# Fitting a minibinder to Tail tubular protein A

The surface covered on Tail tubular protein A was mostly helical, with tyrosine, tryptophan and leucine side chains among charged and polar ones. A 77-residue minibinder lay against it using helices 1 and 3.

Target sequence: MALASYSDLKTEIANYLGRDDLTSQIPTFIQLAEKRLERDLRIRHMLKVVEATTTAGDSTVGMPEDFLSMKDIHIESDPIRTLKFQSTSNFYRNARPNDRGVPVDYTLLGSEFKLAPTPDSAYTLRMVYYYQPDILSDSNPSNLFLANCPDLLLYGALAEAEPYLMNDERVQTWASLYDRGLASLRASDDDSEYPSSPMSITLATR

Starting binder sequence: GPLSELLKKLLRLDEDFERRRASGRELRRQAREFRREAERLAEEYRGDEGYRRSFELLVRNFERLERVYEEAERREQ

Modelled complex:
Amino acid sequence: MALASYSDLKTEIANYLGRDDLTSQIPTFIQLAEKRLERDLRIRHMLKVVEATTTAGDSTVGMPEDFLSMKDIHIESDPIRTLKFQSTSNFYRNARPNDRGVPVDYTLLGSEFKLAPTPDSAYTLRMVYYYQPDILSDSNPSNLFLANCPDLLLYGALAEAEPYLMNDERVQTWASLYDRGLASLRASDDDSEYPSSPMSITLATR
Amino acid sequence: GPLSELLKKLLRLDEDFERRRASGRELRRQAREFRREAERLAEEYRGDEGYRRSFELLVRNFERLERVYEEAERREQ
Repeated sequence: MALASYSDLKTEIANYLGRDDLTSQIPTFIQLAEKRLERDLRIRHMLKVVEATTTAGDSTVGMPEDFLSMKDIHIESDPIRTLKFQSTSNFYRNARPNDRGVPVDYTLLGSEFKLAPTPDSAYTLRMVYYYQPDILSDSNPSNLFLANCPDLLLYGALAEAEPYLMNDERVQTWASLYDRGLASLRASDDDSEYPSSPMSITLATR
Repeated sequence: GPLSELLKKLLRLDEDFERRRASGRELRRQAREFRREAERLAEEYRGDEGYRRSFELLVRNFERLERVYEEAERREQ
């Protein structure tokens, strides 16, 4: 299955649906599938690494516009100091507004990260986070999902056609193949992060 | 329906392999049998392109399992 472009994907979806009356809906099915993948996938290909410098006396650091979730955040120091996530309520319950030091905790508030204690110096923060991929369109014919998991896009988009395919046995099949493919991709991604296991779990399992 | 029944067979093979309930040889034999059933059903539904393609998806998934179980069979020798 060679799905190199948005156009190829639309054509393949039309072929699986076997219906001429749904062609105009296919872009919507793809967008819904992309949103599902955005929620369901946390794989290495979705990671970005950025560095920011703290300012003494300023407890805030700007959040990237494409931020979905944090994988890791630490201060580049010797030793390296990993910051711990706190819920907003825990973060402020323990806050000492006059305390300054090396940050050890962070929370998300609005479009910013908040640090505690407030930095007492310029520290280099290194953030590894999952980012929101660009969506597919006629003017953007490839993206991270199509490049790395084209079959999940296909199955997900087909499953999103459910409202138009009342009592269609195929919808359950497509949804199940999506779930199975998702589990396999997660297992493969875990293996590459921890390559020490010689007894690989195959993509066909789960 | 027949598509749902084949899907259940695919998922059962996954579970049997994970739980080591059958040898690689036996699982490979079953996967081949189910693949041939899916192929026959794809032919039966050739007048319905959408359904035919859905059976072909299952054919490809059973083919993948046959390769997995062939590898397992070799390791069991």

All structures and binding outcomes here were computed, not measured. Each candidate was made from the incumbent, the best design up to that point, and compared with it. Substitutions always refer to the binder.

## p.Glu49Arg and p.Leu65Ala

After p.Glu49Arg and p.Leu65Ala, the binder was predicted to bind tighter, and both were kept. On helix 3, position 49 only grazed target Asn15 and position 65 target Arg180, before and after. Binder Leu7 gained packing against target Thr173. Arginine may have suited the nearby acidic residues better than glutamate, but these contacts did not establish a cause.

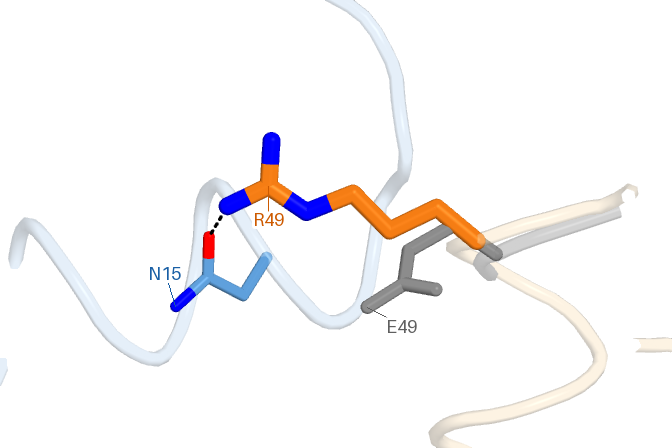
The p.Glu49Arg site, with the old side chain gray, the new one orange and target Asn15 blue. Dashes in these pictures mark polar contacts in a single prediction; the description keeps to bonds found in a majority of the models.

## p.Leu10Ala and p.Asp14Ser

The p.Leu10Ala, p.Asp14Ser candidate's predicted affinity was far lower than the incumbent's. Both helix 1 residues had rested against target Arg180, with Asp14 forming a salt bridge. No reliable pose emerged, plausibly because the arginine lost its nonpolar cover and its countercharge together.

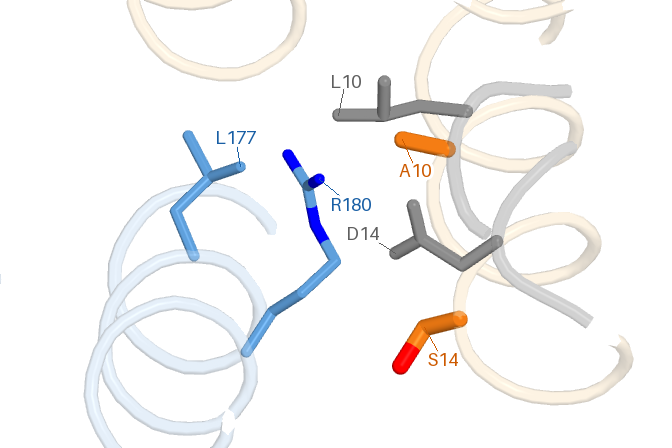
Substitutions p.Leu10Ala and p.Asp14Ser beside target Leu177 and Arg180.

## p.Leu10Ile and p.Ala65Gly

Modeled together, p.Leu10Ile and p.Ala65Gly appeared to impair binding. Ile10 still met target Arg180, but Gly65 lost alanine's marginal contact with it. Packing also disappeared between binder Leu3 and target Thr173, and between binder Tyr51 and target Glu169. Both new residues favor helices less than their predecessors, which may have unsettled the fit.

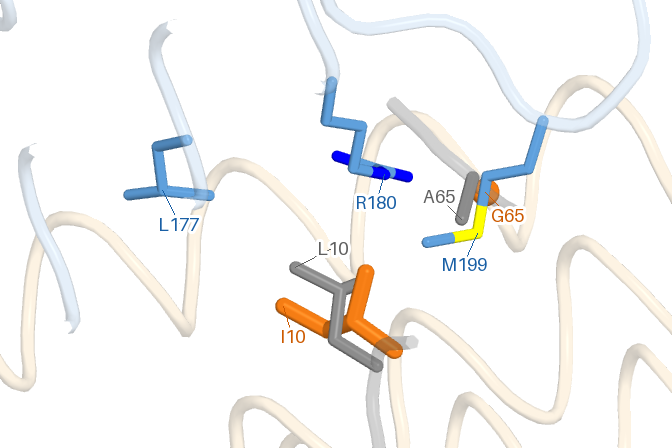
Substitutions p.Leu10Ile and p.Ala65Gly with target Leu177, Arg180 and Met199.

## p.Leu57Ser and p.Val68Ile

With p.Leu57Ser and p.Val68Ile, the binder was expected to bind far tighter, and it became the incumbent. On helix 3, Leu57 had lain against target Tyr16, Tyr155 and Leu177. Ser57 stayed against Tyr155 and hydrogen-bonded to both tyrosines, suggesting that this seemingly greasy patch preferred a polar partner.

Binder Tyr51 also traded a hydrogen bond with target Asp168 for one with Glu169, which binder Leu3 released. Position 68 had no lasting target contact either way, so serine was the likelier contributor, though it was never tested alone.

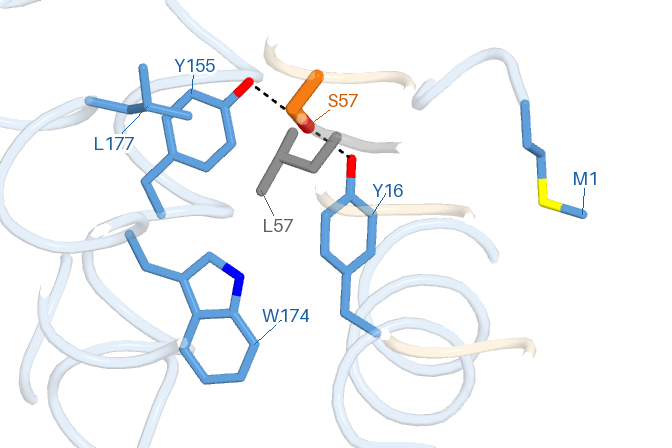
Substitution p.Leu57Ser among target Tyr16, Tyr155, Trp174 and Leu177.

## p.Leu7Phe and p.Tyr51Phe

Computed affinity fell steeply with p.Leu7Phe and p.Tyr51Phe, and the binder could not be placed reliably. Binder Leu7 had nestled against target Gln172, Thr173 and Ser176, while binder Tyr51 contacted target Arg170 and hydrogen-bonded to Glu169. Extra bulk at 7, the missing hydroxyl at 51, or both could have been responsible.

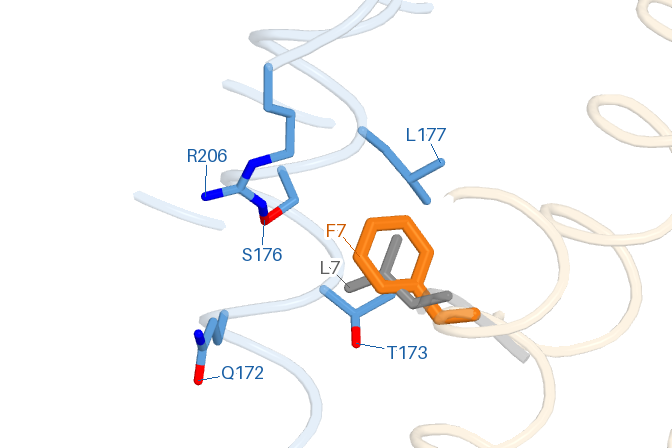
Substitution p.Leu7Phe near target Gln172, Thr173, Ser176 and Leu177.

## p.Ser54Glu and p.Arg75Asn

In the model, p.Ser54Glu with p.Arg75Asn severely impaired binding, leaving the pose uncertain. On helix 3, Ser54 had hydrogen-bonded to target Trp174, whereas Arg75 had no stable contact. A long, charged glutamate probably fitted poorly where serine had sat.

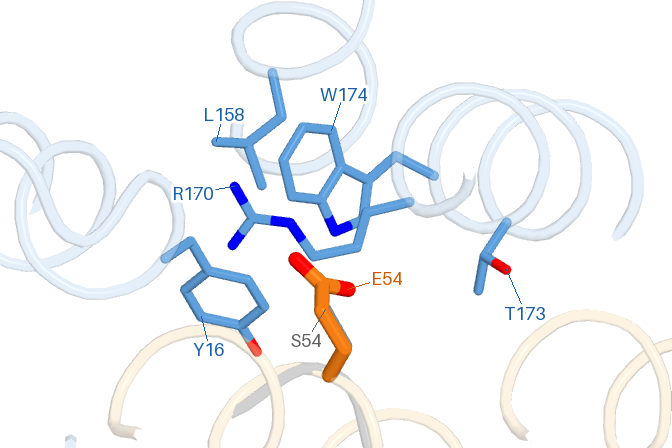
Substitution p.Ser54Glu, overlaid on the earlier pose, with target Tyr16, Arg170, Thr173 and Trp174.

## p.Glu18Trp and p.Arg75Ile

After p.Glu18Trp and p.Arg75Ile, the binder was predicted to bind more loosely. Neither position 18 on helix 1 nor 75 on helix 3 engaged the target consistently, before or after, so the contacts left this loss unexplained.

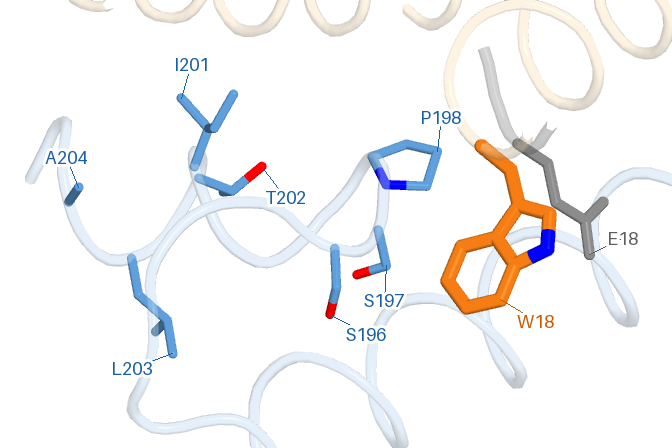
Substitution p.Glu18Trp with target Pro198, Ile201 and Leu203.

## p.Leu7Phe and p.Glu18Phe

The p.Leu7Phe, p.Glu18Phe candidate had much lower predicted affinity than the incumbent. Phe7 kept target Thr173 and Ser176 but exchanged Gln172 for Leu177, which binder Leu58 no longer touched. Binder Ser57 gained packing against target Tyr16, and position 18 remained unengaged. Both Phe7 candidates had now fared badly, hinting that the ring was too bulky, although neither isolated it.

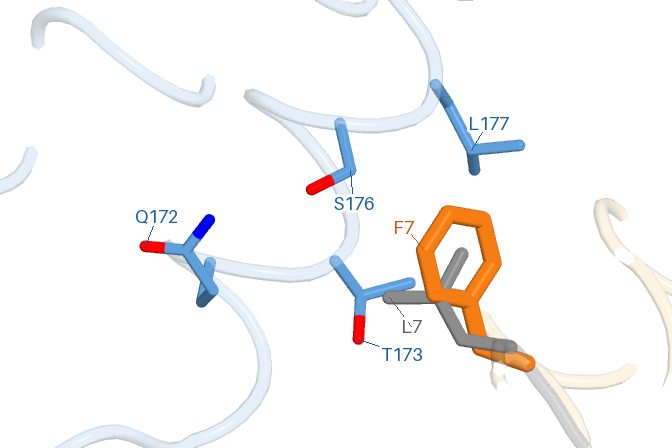
Substitution p.Leu7Phe beside target Gln172, Thr173, Ser176 and Leu177.

## p.Asp14Glu and p.Ser54Ala

Modeling p.Asp14Glu with p.Ser54Ala suggested greatly weakened binding and gave no dependable pose. Alanine lacked the hydroxyl that had bonded to target Trp174. Glutamate kept the charge, but its extra length may have upset the salt bridge to target Arg180. Either small change could have mattered.

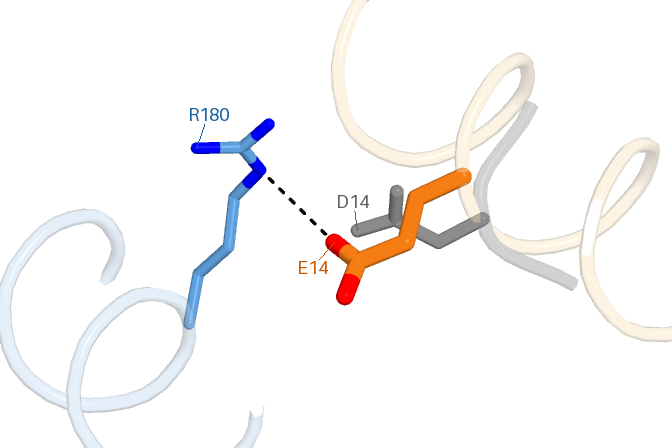
Substitution p.Asp14Glu with target Arg180.

## p.Leu58Asp and p.Arg60Leu

Following p.Leu58Asp and p.Arg60Leu, the binder was expected to bind far more loosely, and its placement was unresolved. On helix 3, Leu58 had covered target Leu177, and Arg60 had hydrogen-bonded to target Tyr16. The pair presumably put a charge against a nonpolar surface while removing a useful donor.

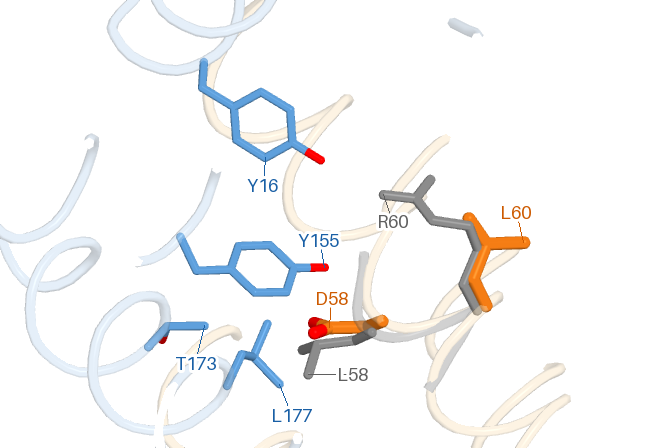
Substitutions p.Leu58Asp and p.Arg60Leu, overlaid on the earlier pose, with target Tyr16, Tyr155, Thr173 and Leu177.

## p.Leu7Asp and p.Ser54Thr

Predicted affinity was higher with p.Leu7Asp and p.Ser54Thr, and this candidate became the incumbent. Asp7 replaced leucine's packing with a hydrogen bond to target Ser176. Thr54 preserved the bond to target Trp174 and added packing against Thr173. Unlike glutamate or alanine, threonine retained the hydroxyl, which may explain why it suited the site, though the credit could not be divided.

Elsewhere, binder Leu58 switched from target Leu177 to Thr173. Target Glu169 regained contact with binder Leu3 but lost its hydrogen bond to binder Tyr51.

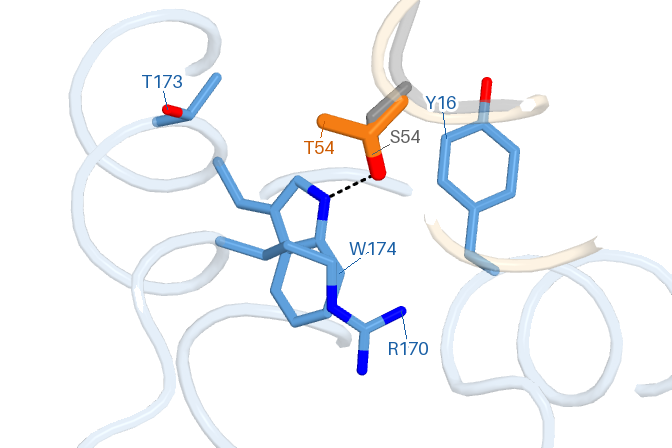
Substitution p.Ser54Thr among target Tyr16, Arg170, Thr173 and Trp174.

## p.Leu3Lys and p.Asn61Gln

As modeled, p.Leu3Lys and p.Asn61Gln sharply impaired binding, with no trustworthy pose. Leu3, early in helix 1, had leaned on target Glu169, Arg170 and Thr173. Asn61 on helix 3 had touched target Leu177 and hydrogen-bonded to Arg180. Lysine may have packed less well, or glutamine may have overshot its partner.

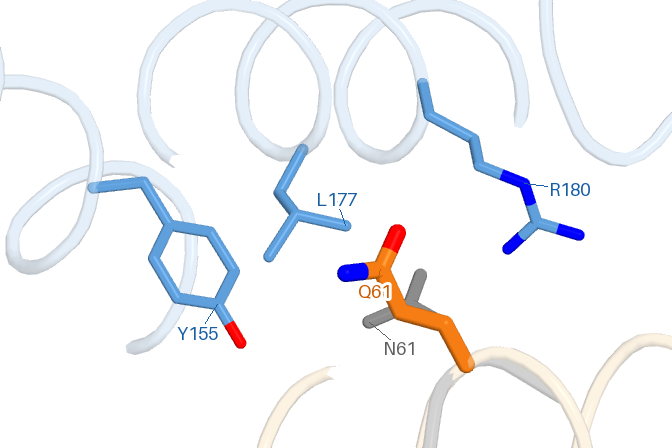
Substitution p.Asn61Gln, overlaid on the earlier pose, with target Tyr155, Leu177 and Arg180.

## p.Arg60Tyr and p.Asn61Arg

After p.Arg60Tyr and p.Asn61Arg, much looser binding was predicted. Tyr60 gave up the hydrogen bond to target Tyr16 and merely brushed Met199. Arg61 formed a salt bridge with target Asp151, but placed a positive charge beside Arg180, asparagine's former partner. Binder Arg49 also lost its hydrogen bond to target Asn15 and its packing against Gly18. Together, these costs apparently outweighed the new bridge.

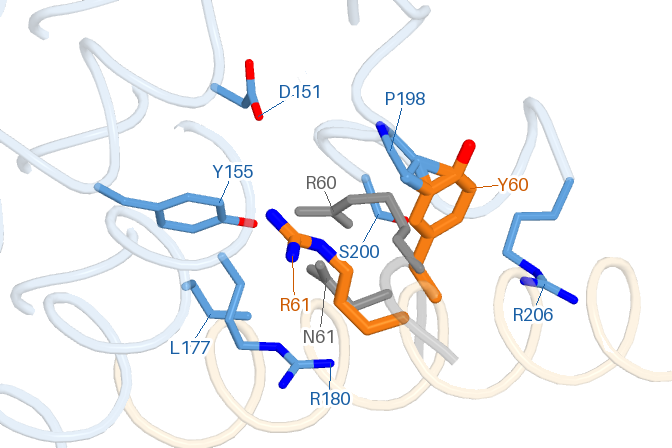
Substitutions p.Arg60Tyr and p.Asn61Arg with target Asp151, Tyr155, Leu177 and Arg180.

## p.Asp7Gln and p.Arg53Phe

The computed affinity of the p.Asp7Gln, p.Arg53Phe candidate was far below the incumbent's. Arg53 on helix 3 had formed a salt bridge with target Glu12 and lain against Asn15 and Tyr16, while binder Asp7 had bonded to target Ser176. Neither replacement held a contact, the pose shifted, and binder Arg49 and Leu58 lost interactions too. Arg53 may therefore have helped position the helix.

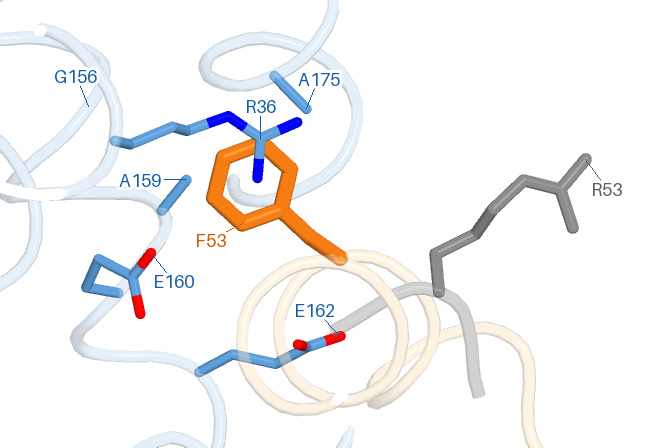
Substitution p.Arg53Phe, with the old binder overlaid on the new pose, near target Arg36, Glu160 and Glu162.

## p.Ser4Tyr and p.Asn61Glu

Modeled as a pair, p.Ser4Tyr and p.Asn61Glu seemed to leave binding about the same, so the incumbent stayed. Glu61 remained against target Leu177 and turned the hydrogen bond with Arg180 into a salt bridge. On helix 1, Tyr4 lost serine's faint contact with target Glu169, and binder Leu3 left target Thr173. Gains and losses may have canceled, or each may have mattered little.

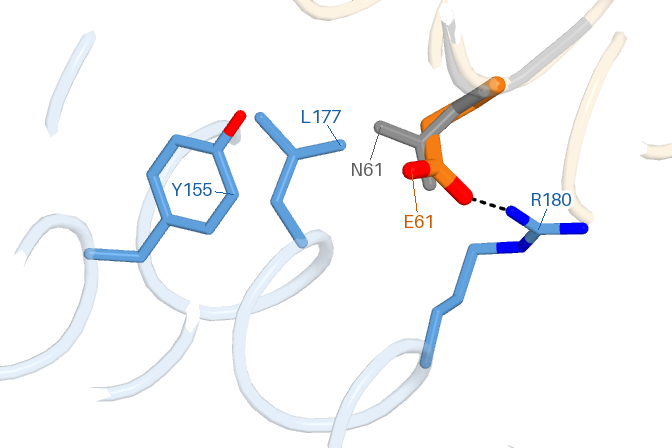
Substitution p.Asn61Glu beside target Tyr155, Leu177 and Arg180.

## The resulting design and what the target wants

The best design carried p.Leu7Asp, p.Glu49Arg, p.Ser54Thr, p.Leu57Ser, p.Leu65Ala and p.Val68Ile. It was predicted to bind far more tightly than the starting binder, through a confidently modeled interface.

Final binder sequence: GPLSELDKKLLRLDEDFERRRASGRELRRQAREFRREAERLAEEYRGDRGYRRTFESLVRNFERAERIYEEAERREQ

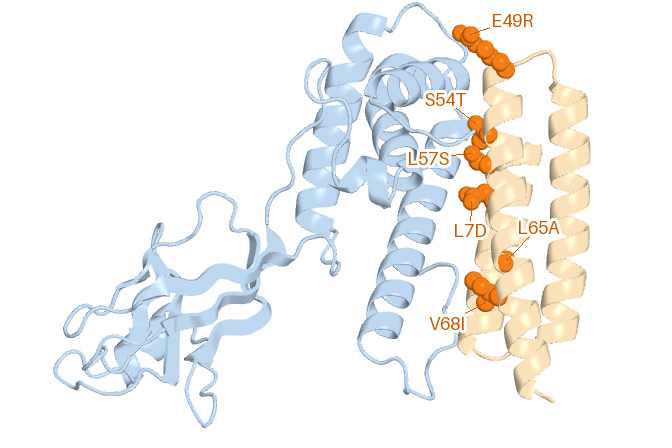
The whole final complex, with the target pale blue, the binder pale orange and side chains that differ from the start as orange spheres.

On binder helix 3, the predictions favored small hydroxyl side chains facing the target's aromatics: serine at 57 for Tyr16 and Tyr155, and threonine at 54 for Trp174. Around them, they favored arginines at 49, 53 and 60, which in the final model reached target Asp20, Glu12 and Tyr16, respectively. Binder Leu3, Tyr51 and Leu58 supplied packing around target Arg170 and Thr173, and binder Asp7 gave target Ser176 a polar partner. Target Arg180 seemed best served by leucine at binder position 10, aspartate at 14, and asparagine or glutamate at 61.

The predictions disfavored candidates with phenylalanine at 7, no hydroxyl at 54, a charge at 3 or 58, glutamine or arginine at 61, or a hydrophobic or aromatic replacement at 53 or 60. Because substitutions always came in pairs, each of these preferences remained an inference.